Side-chain requirements for a helical minibinder against a Tox-PL-2 domain

The chemical problem at this site was how to fit regular helices to an irregular surface, built mostly of loops, on which aromatic and aliphatic side chains lay among charged groups and backbone atoms. The target was a Tox-PL-2 domain-containing protein from Tolypothrix sp. NIES-4075, and the binder was a minibinder of 63 residues. All structures and outcomes described here were computed, and none was measured in a laboratory.

Target sequence: MYLKICVLRYSHGSVRRQNVPPVTSFFLYRTFCILFYICGEMSQLSDNDIYQEVGKIVANFRILECYECAQAVMQWLAENNIERKVVIIKTKKRKEYFILSTRLEQRGISDSITENGKHYGVEVRGRVFDNLSSDGLTREDWFNDFHCPSEQFIIEDSDKL

Starting binder sequence: GRAEALEAAKEWYGLLIRMHNLYARKVEETLGDKKKYKENLDMLIQLGIDIRDTAKIVKRLEQ

Backbone model:
């Protein structure tokens, strides 16, 4: 656009020679518009971009590190102004402090993912991420991945850990 | 059907065995904590009962 100049000139309201702002102001306005446009595009990560970056973060954490994993993911999302929430699954019965994961079983890992009956994930853009796999799961698939002796769980959402 | 029920029962049996092993380890780790030891032992006993009952179901479904 060359300017609508217009008109846009926006602010301006009149014309060339025209009611055009002083040269310095014109350059700042045009530079600001270009930077705003570029920053707008650069600040808007696609869902797939977000999923890929979160997947890289969670891959750095081992079994039993779900809290630390959730901290790192929440921090990255906050730094990028992306809406997020913690999802917490807890065994309903106090004495059931182990949880088994189908994702881990399929990889031949029979260890419990927790020792206090709690497991943390982070939901972003419709997927839940945790330290057990690098791909996010739908909320339903995430919940169905977990098992305890009673199969009774409580699920909570939170803005923070 | 029957085939799906058998598969589900076998998967549950395997889960119970893995849970039993976790609690057996915890019983050994809590020998010095009377309250925790008792809680873990009670859980281990209940899991043993559930394993026995599930094994009977698997056997019945296999005929």
């Amino acid at each position: 656009m060359y300017l609508k100049i217009c008109v846009l000139r926006y602010s301006h309201g009149s014309v060339r020679r025209q009611n055009v702002p002083p040269v310095t102001s014109f350059f700042l306005y045009r530079t600001f518009c270009i930077l705003f446009y570029i920053c707008g595009e650069m600040s808007q990560l696609s869902d797939n971009d977000i999923y890929q970056e979160v997947g890289k973060i969670v891959a750095n954490f081992r079994i039993l590190e779900c809290y630390e994993c959730a901290q790192a993911v929440m921090q990255w999302l906050a730094e990028n102004n992306i809406e997020r929430k913690v999802v917490i699954i807890k065994t309903k019965k106090r004495k059931e402090y182990f949880i088994l994961s189908t994702r881990l079983e399929q990889r031949g890992i029979s260890d419990s993912i927790t020792e206090n009956g709690k497991h943390y994930g982070v939901e972003v853009r419709g997927r839940v991420f945790d330290n057990l796999s690098s791909d996010g799961l739908t909320r339903e698939d995430w919940f169905n991945d977990f098992h305890c002796p009673s199969e009774q769980f409580i699920i909570e959402d939170s803005d923070k850990l | 059907g029957r085939a799906e029920a058998l598969e589900a029962a076998k998967e549950w049996y395997g889960l119970l065995i893995r849970m039993h092993n976790l609690y057996a380890r915890k019983v050994e780790e809590t020998l010095g904590d009377k309250k925790k030891y008792k809680e873990n032992l009670d859980m281990l006993i209940q899991l043993g009962i559930d394993i026995r009952d599930t094994a009977k179901i698997v056997k019945r479904l296999e005929q």

Each round altered the template, meaning the best design so far, and was judged against it.

In round 1, the binder substitution Glu28→Lys gave a higher predicted affinity and entered the template. Neither side chain at this position in the first helix made steady contact with the target, so the contacts did not explain the gain.

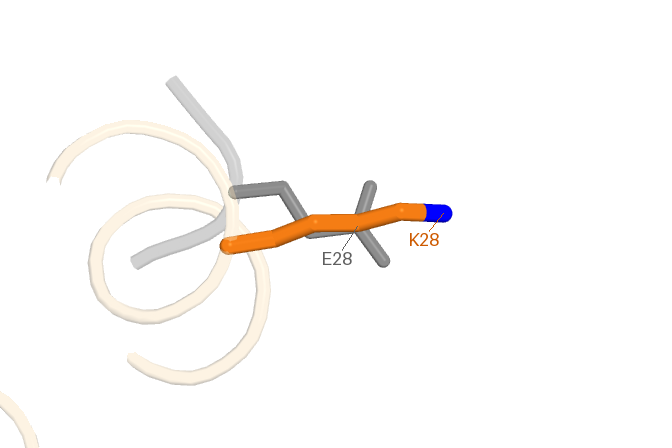
Glu28→Lys, with no target residue near enough to draw; close-ups show the old side chain in gray, the new one in orange and target residues in blue. In every panel, a dashed line is a polar contact in that particular model; the discussion ignores those that don't recur across predictions.

Round 2 tested Lys26→Trp, which was predicted to weaken binding. Like the lysine, the tryptophan lay against target Tyr97 and Phe98, and it also reached Glu115. However, binder Tyr23 lost its packing against Tyr97, whose hydrogen bond passed from binder Asn40 to Glu39, and binder Lys35 came near the like-charged target Arg94. The bulky ring may have disturbed its neighbors.

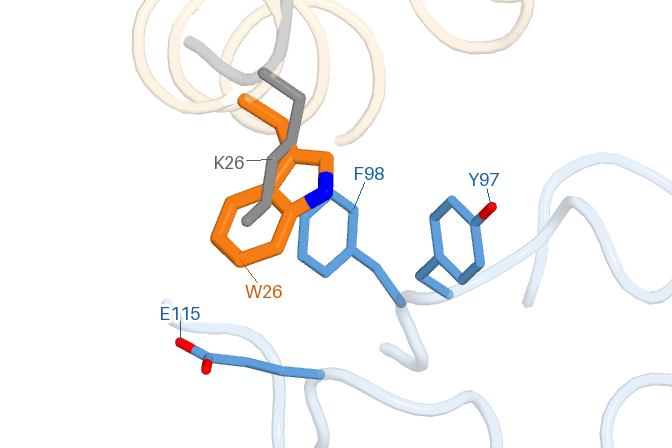
Lys26→Trp with target Tyr97, Phe98 and Glu115.

Leu47→Lys, in round 3, came out far behind in the prediction. The leucine, on the second helix, had rested against target Pro149, whereas the variant could not be placed on the target with confidence. A charge was probably ill suited to covering the nonpolar proline ring, although no reliable structure was available to show this.

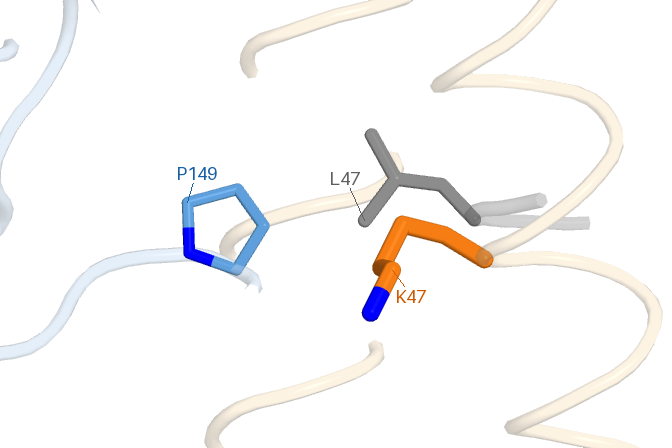
Leu47→Lys with target Pro149.

In round 4, Leu22→Ile was expected to yield a much weaker binder. Both isomers, in the first helix, touched target Phe98 and Ser112, but target Tyr97 lost its packing with binder Tyr23 and exchanged Asn40 for Glu39 as its hydrogen-bond partner. Branching next to the backbone may have fitted poorly, though the contacts hardly accounted for so large a penalty.

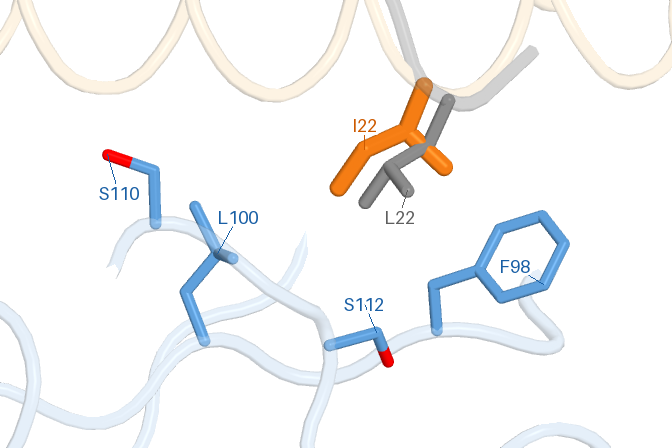
Leu22→Ile with target Phe98, Leu100, Ser110 and Ser112.

Predicted affinity was far lower with Tyr23→Gly in round 5. The tyrosine had hydrogen-bonded to the backbone of target Lys95 and Tyr97 while lying against Tyr97 and Phe98. Glycine only grazed Phe98, and the binder shifted, rearranging its contacts around target Pro149 and Glu151. The tyrosine therefore appeared to anchor the first helix.

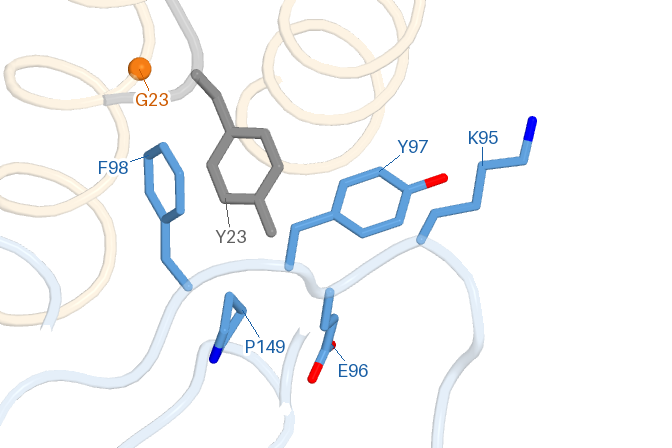
Tyr23→Gly with target Lys95, Glu96, Tyr97, Phe98 and Pro149.

Round 6 combined Trp12→Arg/Asn21→Lys, and the pair was predicted to be beneficial. Early in the first helix, tryptophan's packing against target Pro149 and Glu151 gave way to a hydrogen bond from arginine to the Pro149 backbone. Position 21 had no steady contact before or after. Both substitutions were carried forward, but this comparison could not divide the credit between them.

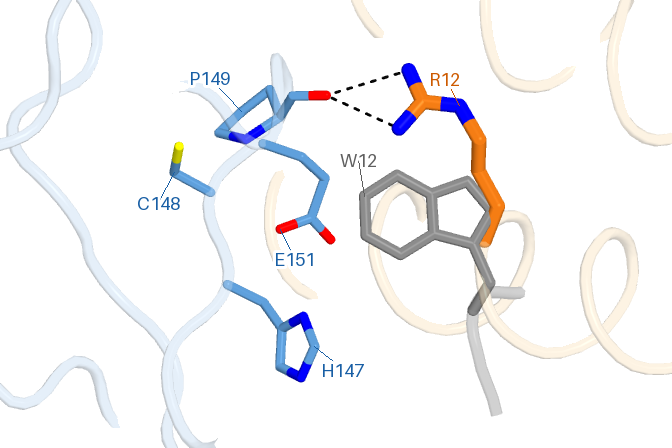
Trp12→Arg with target His147, Cys148, Pro149 and Glu151.

Met19→Phe was predicted to strengthen binding in round 7 and joined the template. The methionine had sat among target Phe98, Leu100, Cys148 and Pro149. Phenylalanine kept these partners and added His147, while binder Met43 gained contact with target Lys95. The broad ring probably filled this largely nonpolar patch more completely.

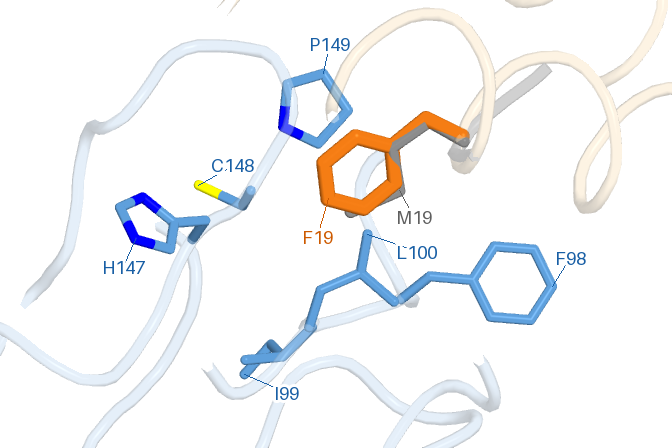
Met19→Phe with target Phe98, Ile99, Leu100, His147, Cys148 and Pro149.

The charge reversal Glu39→Arg, in round 8, was predicted to be neutral and was not retained. On the second helix, the glutamate had formed a salt bridge with target Arg94 and touched Lys95; the arginine leaned against Tyr97 instead. Elsewhere, binder Tyr23 lost its hydrogen bond to the Lys95 backbone, while binder Arg25 gained one to the backbone of target Ser110. Such exchanges may have offset the missing salt bridge.

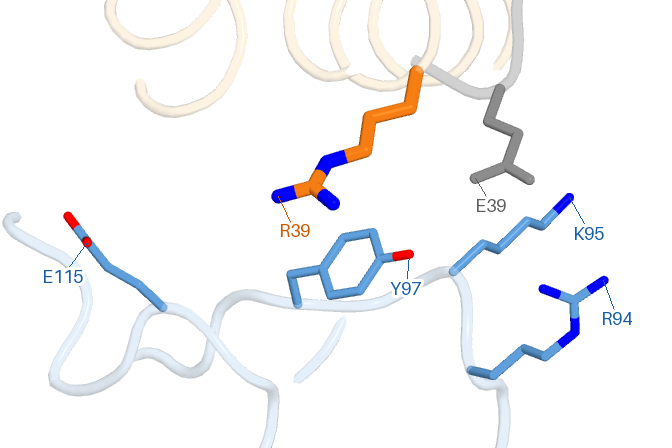
Glu39→Arg with target Arg94, Lys95, Tyr97 and Glu115.

In round 9, Arg18→Leu left predicted affinity about the same, and the template kept its arginine. Leucine preserved the first helix's contacts with target Leu100 and Ser110 but gave up the salt bridge to Glu105. That ion pair seemed to be worth little, as is common where water competes for the charges.

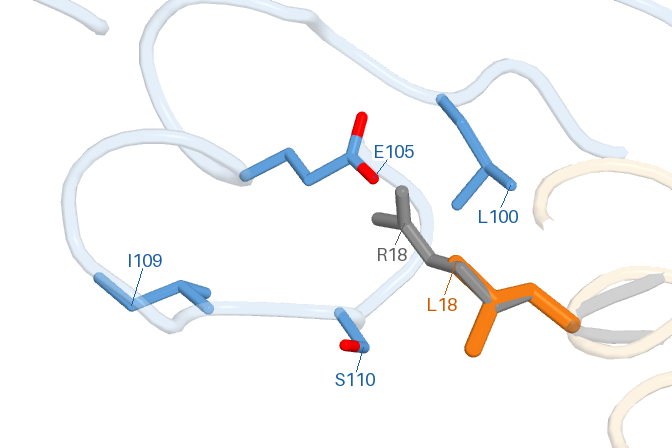
Arg18→Leu with target Leu100, Glu105, Ile109 and Ser110.

Phe19→Val came out behind in the prediction for round 10. Valine still met target Leu100 and Pro149 but fell short of Phe98, His147 and Cys148, and binder Met43 lost contact with target Lys95. Together with the methionine result, this suggested that the patch rewarded size as well as hydrophobicity.

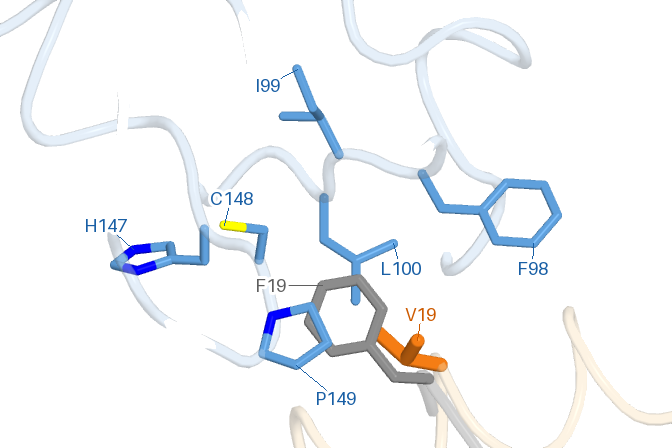
Phe19→Val with target Phe98, Ile99, Leu100, His147, Cys148 and Pro149.

Round 11 introduced Arg25→Leu, with no appreciable effect on predicted affinity, and the template stood. The arginine had only brushed target Phe98 and the leucine found no steady partner, consistent with a position at the margin of the interface.

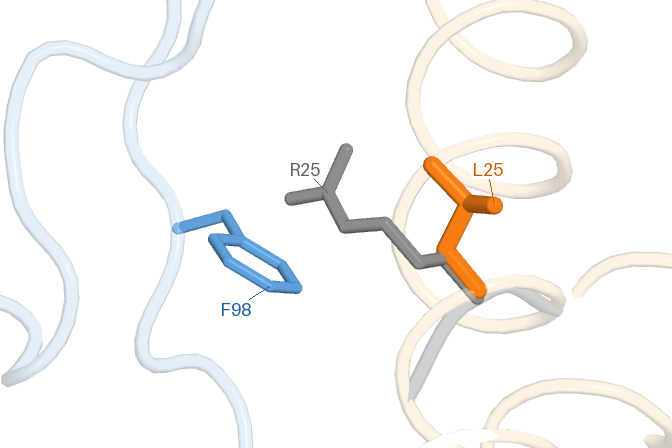
Arg25→Leu with target Phe98.

With Arg12→Leu, the design of round 12 was expected to be a weaker binder. Leucine could not donate the hydrogen bond to the target Pro149 backbone and made no steady contact. Binder Tyr23 also lost its backbone hydrogen bonds, and binder Phe19 its contact with target Phe98, which a new salt bridge from binder Arg25 to target Asp111 apparently did not repay. Arg12 may thus have helped to seat the whole helix.

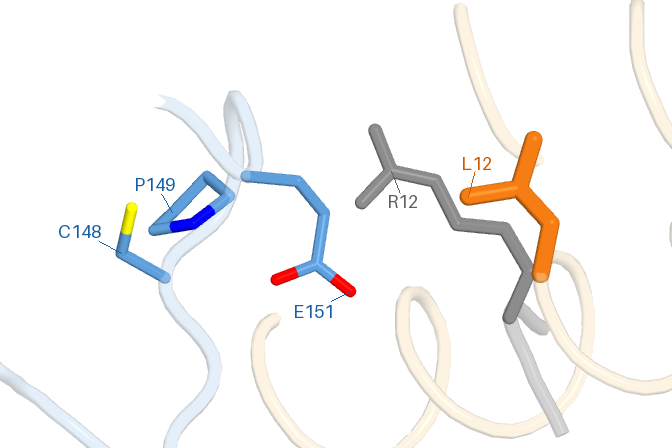
Arg12→Leu with target Cys148, Pro149 and Glu151.

Round 13 paired Arg12→His/Arg18→Ile, a combination predicted to be deleterious. The shorter histidine only skimmed target Pro149, without the hydrogen bond, while isoleucine kept Leu100 and Ser110 but lost Glu105. The earlier leucine variants made position 12 the likelier cause, but a cost from the branched isoleucine could not be excluded.

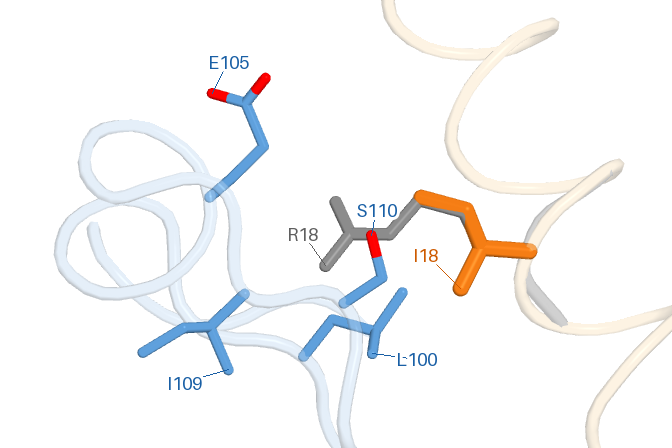
Arg18→Ile with target Leu100, Glu105, Ile109 and Ser110.

Leu22→Met, in round 14, came out level in the prediction and was not adopted. Methionine kept the contact with target Phe98 and extended to Leu100, Asp111 and Ser112, while binder Arg18 lost its packing against target Glu105. The flexible chain seemed to fit where isoleucine had not, but its wider reach brought no net gain.

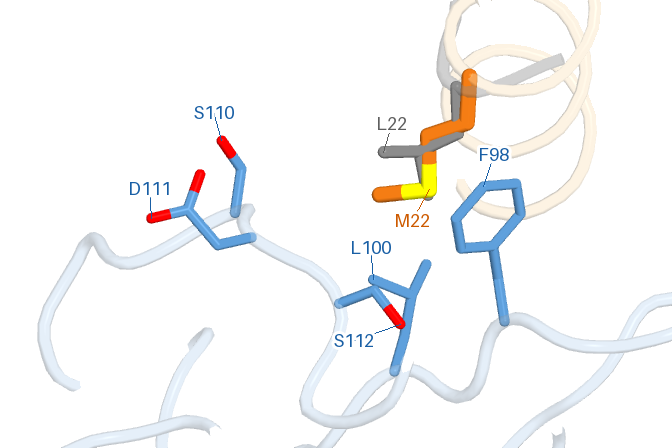
Leu22→Met with target Phe98, Leu100, Ser110, Asp111 and Ser112.

In round 15, Tyr23→Arg lowered predicted affinity. Arginine still lay against target Tyr97 and Phe98 and bonded to the Lys95 backbone, but missed the backbone of Tyr97. Binder Lys26 and Asn40 also lost their contacts with Tyr97, and binder Glu39 traded its salt bridge to target Arg94 for a hydrogen bond to Tyr97. A long hydrogen-bond donor appeared to replace the rigid ring only in part.

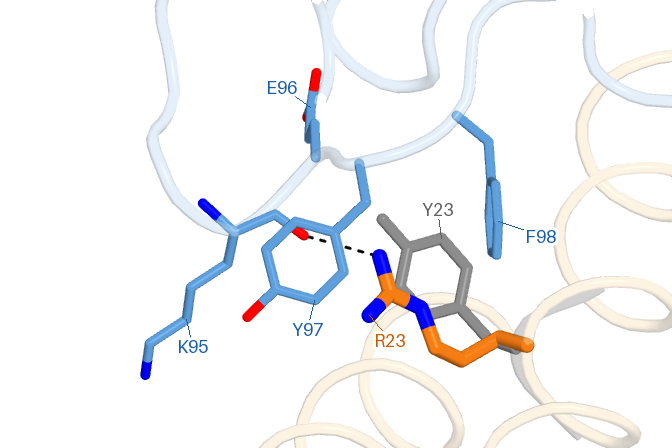
Tyr23→Arg with target Lys95, Glu96, Tyr97 and Phe98.

Tyr23→Gln was predicted to weaken binding in round 16. Glutamine made neither backbone hydrogen bond and scarcely reached target Phe98, and binder Asn40 and Met43 lost their contacts with target Tyr97 and Lys95, respectively. Polarity without the tyrosine's length and aromatic surface was seemingly insufficient.

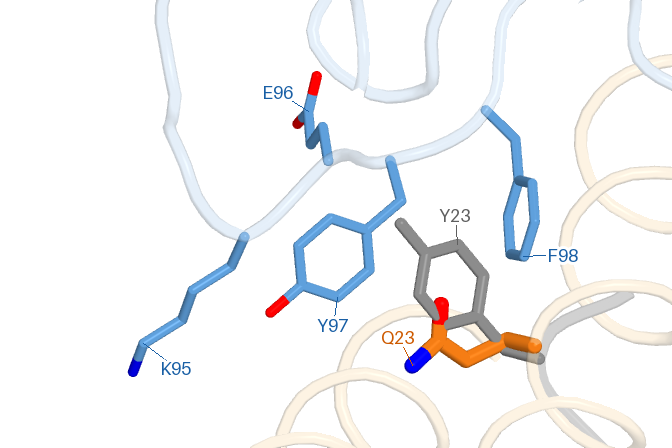
Tyr23→Gln with target Lys95, Glu96, Tyr97 and Phe98.

The best design overall was that of round 7, carrying Trp12→Arg/Met19→Phe/Asn21→Lys/Glu28→Lys. It came out far ahead of the starting design in the prediction, with a confidently modelled interface.

Final binder sequence: GRAEALEAAKERYGLLIRFHKLYARKVKETLGDKKKYKENLDMLIQLGIDIRDTAKIVKRLEQ

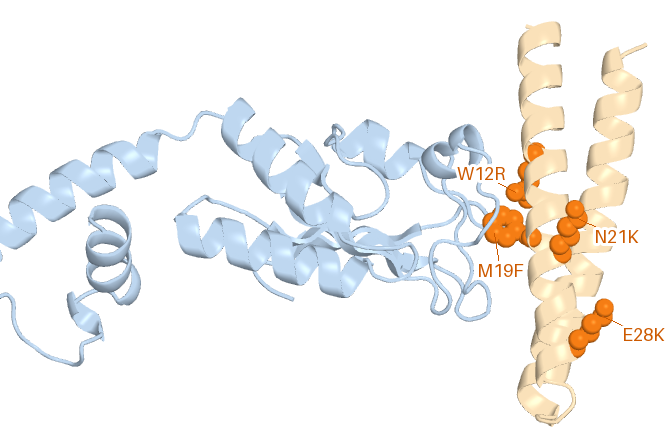
The final complex, with the target in pale blue, the binder in pale orange and the side chains that differ from the start as orange spheres.

Taken together, the predictions favored a large aromatic side chain at binder position 19, spanning target Phe98, Leu100 and His147 to Pro149, and tyrosine at 23, combining ring packing with hydrogen bonds to the backbone of target Lys95 and Tyr97. Around these they favored arginine at 12, able to reach the target Pro149 backbone, leucine at 47 against that proline's ring, and leucine or methionine at 22 beside target Phe98. Lysine at 28 was preferred for reasons the contacts did not reveal, whereas the salt bridges from positions 18 and 39 could each be replaced without predicted cost. The changes to avoid, on this computed evidence, were a small side chain at 19, isoleucine at 22, tryptophan at 26, lysine at 47, and the loss of either Tyr23 or the hydrogen bond from Arg12.